The target was a DUF5666 domain-containing protein from Pseudomonadota.

Target sequence: MTRLRFSARTAAVVALLTAALPLPASAQSTAAAPTRVRATINAVHSSAVDVTDTSGNKATVTLPVDISVTQVAPIEPSAIRAGSYIGTAAVKEPDGTLRALEVHVFPEAMRGTGDGHRPYDLGPNSSMTNGTVEQAGAVTGAQGRTLSVKYKDGEQRIVVPPQVPIVTFEPGRRDDLKAGAHVVMFVRADAQGTLVAQRVLVGKDGMVPPM

Starting minibinder sequence: MEKTVVKEQELTDEDGDEWKVVATLTFDVDDAFALPEWNGYLYKKNSDGEYEYKGRTNEFLKELFSQ

A model of the two together, with the target as the first chain:
């Protein structure tokens, strides 16, 4: 299966005639949630990576052959429009305003994911707000912009300064895991204490994932 | 945990055999910190004209979504 080559084909299949193929069953896990590890890759091996986490601790993490890799990439601020479904980590300023630490735009299929507002671990008194942008007005120039984000139980106004990362998610590949790449890995230890990645988020073109 | 088909594409290999890649997006709809997990599933058309599952692959996902 390793040497498939595309013939450039447009799948002009009429949607009403496209039969859904059965998907293989996914294993359901009842194991404890994986640990989130923010790190930089030092070296790549055939079945593992060596990393240094943000505290300076070094580890070797096994990469399953079919590891899921997601890439995070910057997008233009203008890509956030009324109707966009976003998540944003923010901190509450002394004057009561919420200031974004990052904004991420969800794929459309994920609309509604984690709808709401709650504490987050990206800094003291940080929060995560997931919702639909009702108004993406511009505060032009050096101030950036203000977003009105609505969720089922409320609404937040989020100030997004110009330097704040605005990102989206893309499919990644194992080859994106290179020395120097910045990652968020979701790891569990096996019975021997070996760290095994469950999922990997990698920054595109040297980006540090901002979440 | 949700798993949703988000794209399908037909492929032809160098020998003329027909394949289909089905891309799914997996996420926990209740997790505010959920990240999307894309997976590709590969099917090969057999002599009866039916697609048989052949395995999981992320090899073509970037190309699939860059079009």

All structures and mutation effects described here were computed, not measured.

Trial 1 introduced W19Y and A32Y, and the binder was predicted to bind about as avidly as the starting baseline. Tyr19, on the second strand, rested against target Leu4 as tryptophan had. Loop residue Tyr32 kept its backbone hydrogen bond to target Asn130 and traded Gly114 for Tyr120 and Met128, but binder Phe33 lost Arg118 and Met128, possibly offsetting any gain. Neither mutation was kept.

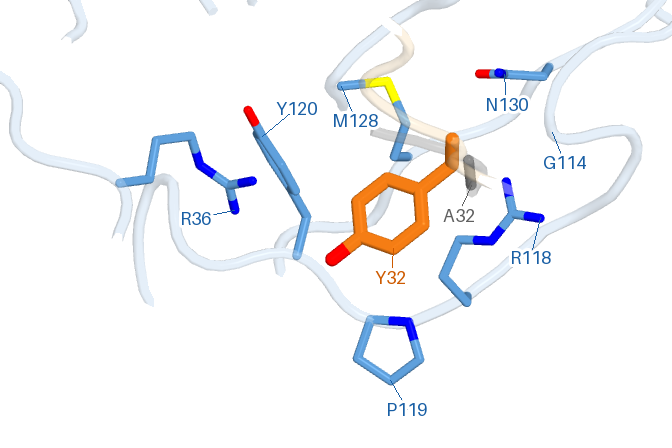
A32Y near target Arg118, Tyr120 and Met128, with the old side chain gray, the new one orange and target residues blue. Each close-up shows one of several predicted models, with close polar atoms joined by dashes; some don't hold up in repeat predictions, and the text doesn't count them.

With L11H and D30E in trial 2, the modelled complex was likely no different in stability from the baseline. His11, on the first strand, replaced leucine against target Phe6, and Glu30 only grazed target Gly114, as aspartate had. The baseline stood.

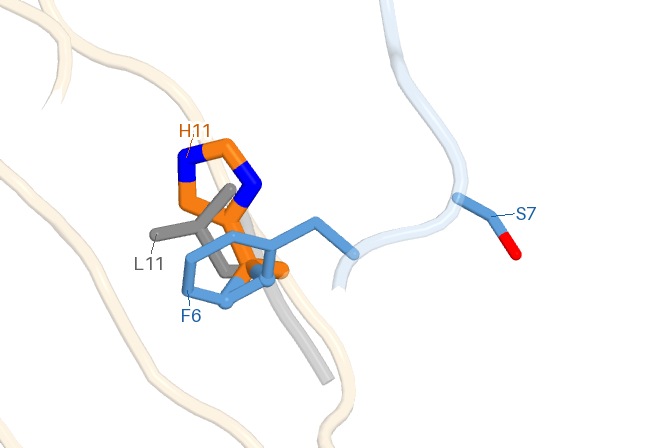
L11H beside target Phe6 and Ser7, with the old binder superimposed on the new pose.

In trial 3, K7R appeared to leave the modelled binder better at binding the target. Lys7, on the first strand, had no stable contact, whereas arginine brushed target Val14 and Ala109. These light contacts, with small gains and losses elsewhere, did not clearly explain the improvement. K7R entered the baseline.

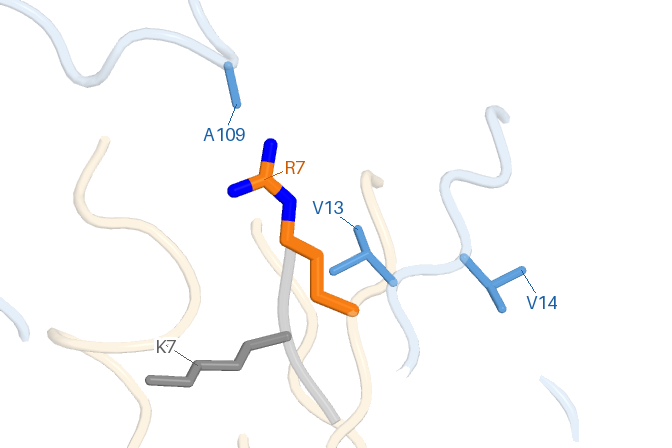
K7R with target Val13, Val14 and Ala109.

Trial 4 tested F27V, which computationally bound unfavorably compared with the baseline. Phe27, on the second strand, had packed against target Ala109 and Met110, but valine only skimmed Met110 and Thr113. The shorter side chain probably could not cover this nonpolar patch, and phenylalanine was retained.

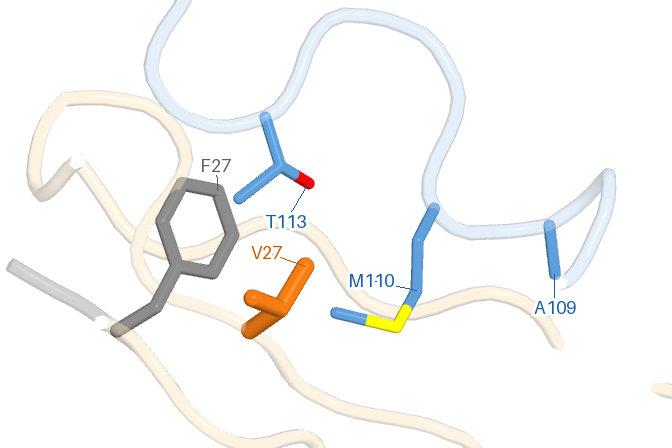
F27V with target Ala109, Met110 and Thr113.

Trial 5 combined F33M and W38F, and predicted affinity increased. In the loop, Met33 kept target Tyr120 and Met128 but exchanged Arg36 and Arg118 for His104 and Met211, a largely hydrophobic setting that may suit a flexible, nonpolar chain. On the third strand, Phe38 held target Glu170 and Pro171 but lost Pro107 and Phe169. Both mutations were carried forward, their contributions unresolved.

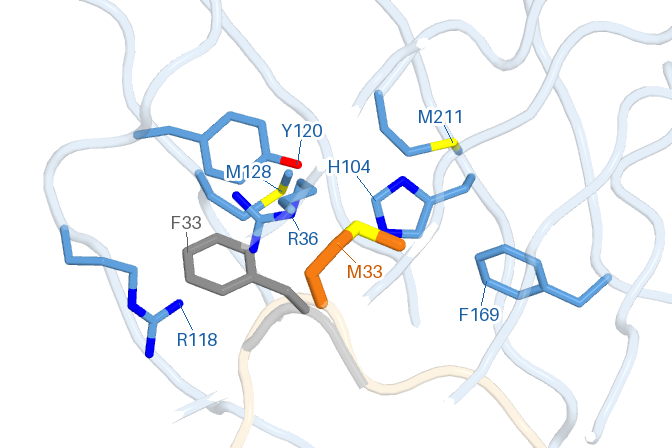
F33M among target His104, Arg118, Tyr120, Met128 and Met211.

The trial 6 binder, with K3N, T4E and E37K, was expected to bind less avidly than the baseline. On the first strand, residue 3 moved from target Leu17 to Leu16, and residue 4 remained peripheral. Lys37 kept target Ser68 but also lay against Arg199. Repulsion between these positive charges was a plausible cause, although no mutation was isolated. All were discarded.

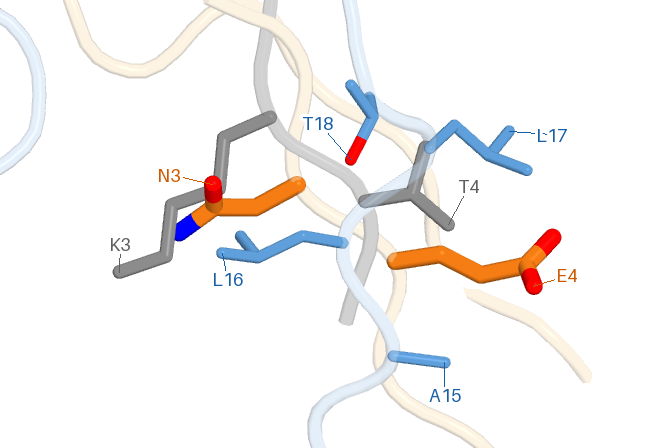
T4E and K3N with target Ala15, Leu16, Leu17 and Thr18.

For D28Q and A32Q in trial 7, the computed complex was likely looser than the baseline. The backbone of Gln28 gained a hydrogen bond to target Thr113. Gln32 left target Arg118, bonded to the Pro119 backbone and reached Tyr120 and Met128. Meanwhile, binder Phe27 lost target Ala109 and binder Pro36 lost Thr70, so the new polar contacts may have come at the expense of existing packing. The pair was not adopted.

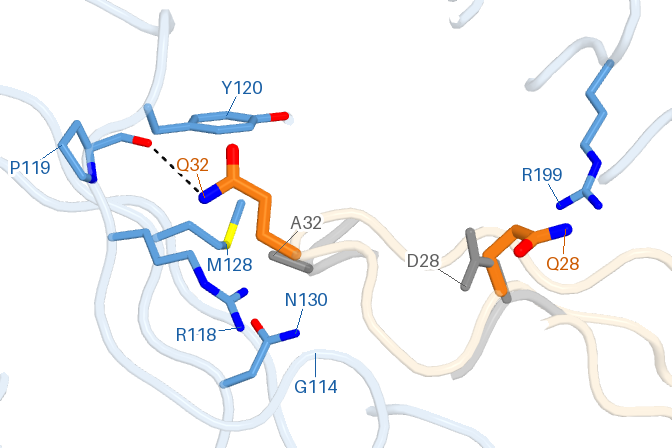
A32Q and D28Q near target Gly114, Pro119, Tyr120, Met128 and Asn130.

In trial 8, F38L appeared to leave the modelled binder far worse at binding. Leucine still met target Glu170 and Pro171, so its partners alone did not explain the drop. A flat aromatic ring probably covered the proline better than a branched chain and may have supported nearby residues, since binder Pro36 lost target Thr70 and binder Leu25 lost Pro107. The baseline kept Phe38.

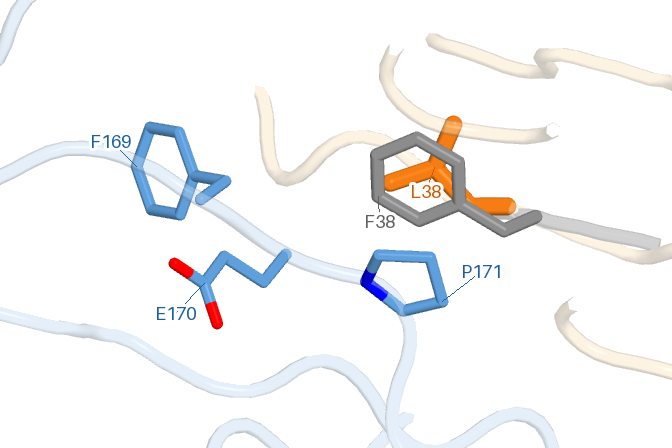
F38L with target Phe169, Glu170 and Pro171.

Trial 9 introduced Q9M, A34G and F38W, and computationally this binder compared favorably with the baseline. Met9, like glutamine, only brushed target Ala11, while Gly34 lost slight contacts with target Phe106 and Phe169. The restored Trp38 packed along target Phe169, Glu170 and Pro171 and hydrogen-bonded to Thr70 and, through backbone, to Ser68. Unlike phenylalanine, tryptophan has a ring NH that can donate such a bond. Binder Met33 also reached target Phe186, and binder Glu37 reached Arg199. Glycine may have let the loop settle differently, but no single mutation could be credited. All three joined the baseline.

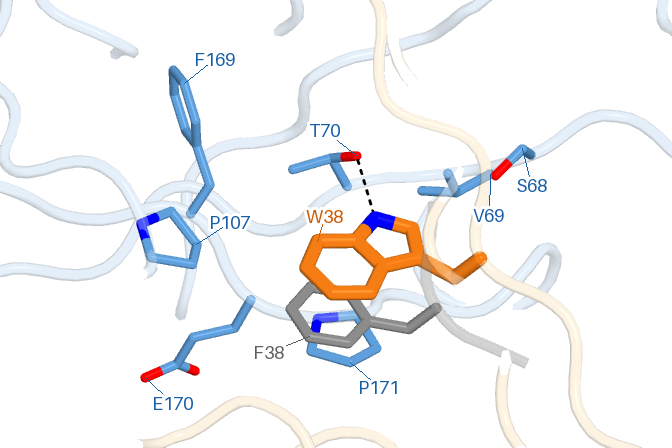
F38W with target Ser68, Thr70, Phe169, Glu170 and Pro171.

Trial 10 tested W38V, and predicted affinity decreased sharply. Valine retained only target Pro171, losing tryptophan's hydrogen bonds and its packing against Phe169 and Glu170, and the pose shifted. Together with F38L, this suggested that the site needed a large aromatic surface and that hydrophobicity alone was insufficient. Trp38 stayed.

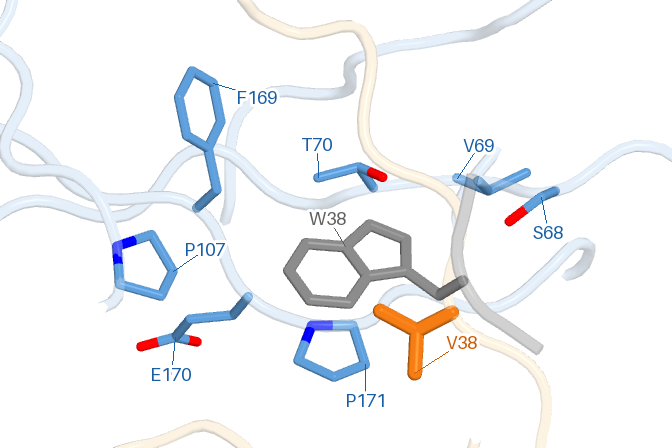
W38V with target Ser68, Thr70, Phe169, Glu170 and Pro171.

With D13V in trial 11, the binder was predicted to bind about as avidly as the baseline. Asp13, on the first strand, had rested against target Phe6, whereas valine found no lasting partner. The pose shifted and binder Leu11 also left Phe6, suggesting that these contacts contributed little. The mutation was dropped.

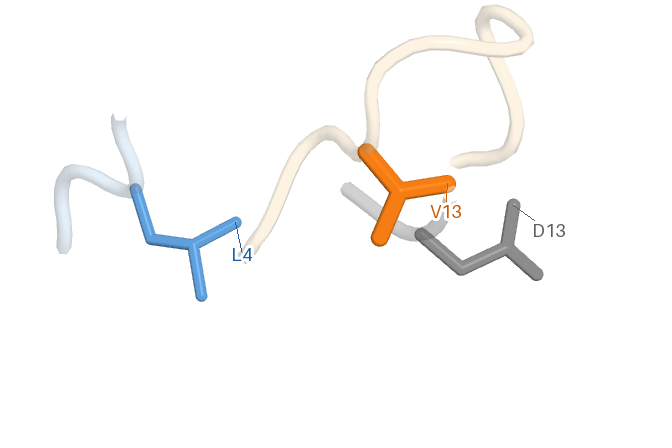
D13V near target Leu4, with the old binder superimposed on the new pose.

Trial 12 combined E14Q, Y41H and Q67H, and the modelled complex was likely about as tight as the baseline. Loop residue 14 lost its packing and backbone hydrogen bond with target Arg5. Residue 41 had no persistent target contact before or after, and residue 67 still only grazed target Glu108. These positions appeared peripheral, and the baseline was unchanged.

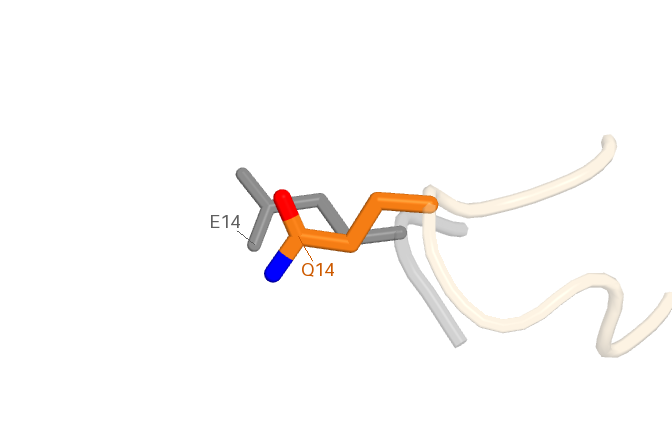
E14Q, with the old binder superimposed on the new pose and no target residue close enough to be drawn.

In trial 13, T12Q and L61F appeared to leave the modelled binder worse at binding. Thr12 had brushed target Phe6, whereas Gln12 formed a backbone hydrogen bond with Ser7 and packed against Arg9. In the helix, Phe61 met target Pro171 as leucine had, but binder Lys62 lost Pro171 and binder Asn58 lost Arg173. The bulkier ring may have displaced these neighbors, although it was not tested alone. Neither mutation was retained.

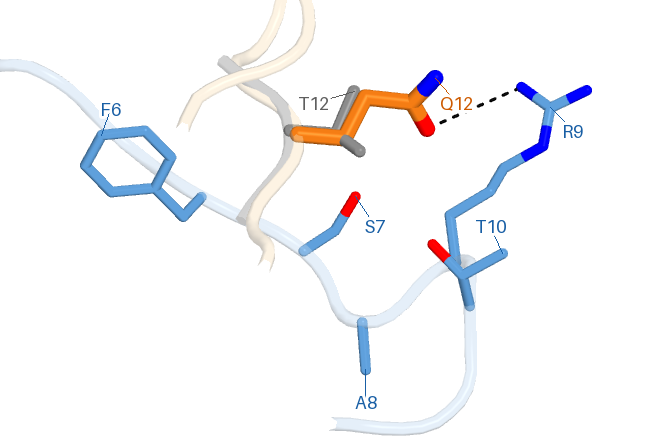
T12Q with target Phe6, Ser7, Ala8 and Arg9.

Trial 14 tested E14I, which computationally bound comparably to the baseline. Isoleucine still lay against target Arg5 but lost the backbone hydrogen bond. As with glutamine, removing the negative charge had no evident cost, implying little dependence on Arg5. The baseline kept Glu14.

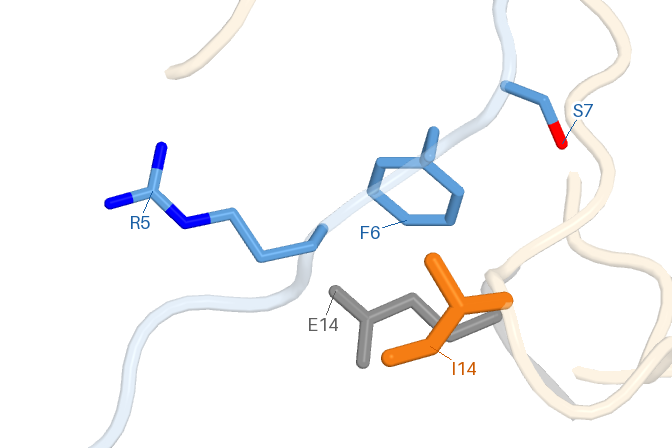
E14I with target Arg5, Phe6 and Ser7.

Trial 15 introduced E10W and V29Y, and predicted affinity was maintained. Trp10 only skimmed target Ala12, much as glutamate had skimmed Thr10 and Ala11. Tyr29 preserved the backbone hydrogen bond to target Gly114, which needs no particular side chain, and added packing against Gly112 and Thr113 without apparent benefit. Neither was carried forward.

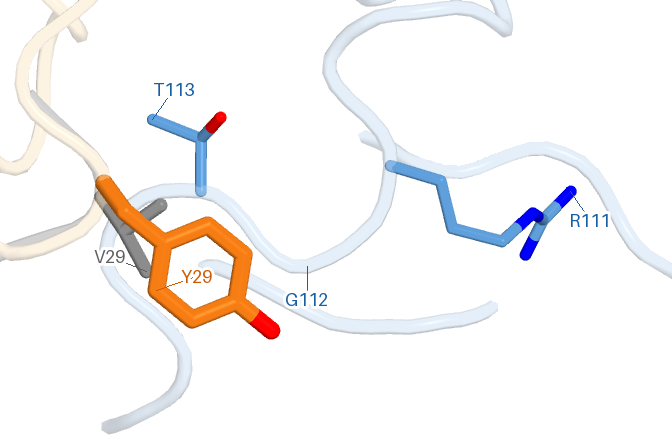
V29Y with target Arg111, Gly112 and Thr113.

The best design overall came from trial 9. It differed from the start by K7R, Q9M, F33M and A34G, and was predicted to bind far better, with a confidently modelled interface.

Final sequence: MEKTVVREMELTDEDGDEWKVVATLTFDVDDAMGLPEWNGYLYKKNSDGEYEYKGRTNEFLKELFSQ

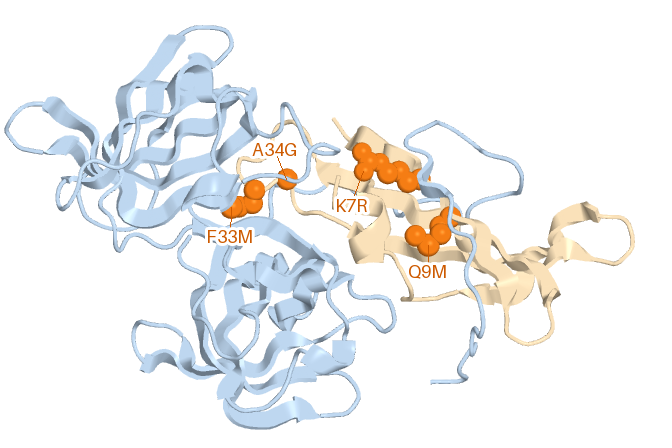
The final complex, with the target pale blue, the binder pale orange and side chains that differ from the start as orange spheres.

The predictions favored, most clearly, an aromatic residue at binder position 38 against target Glu170 and Pro171, with tryptophan also reaching Phe169 and Thr70. They also favored Phe27 over target Ala109 and Met110, and arginine over lysine at position 7. Less certain, because they were tested only in combination, were methionine at 33 among target His104, Met128, Phe186 and Met211, glycine at 34, leucine at 61 against target Pro171, and glutamate at 37, which formed a salt bridge with target Arg199 in the final model. Leucine or valine at 38 and valine at 27 were disfavored, as were the combinations containing Lys37, Phe61, or Gln28 with Gln32. Substitutions at binder positions 11, 13, 14 and 19, facing the target's N-terminal segment, made little predicted difference.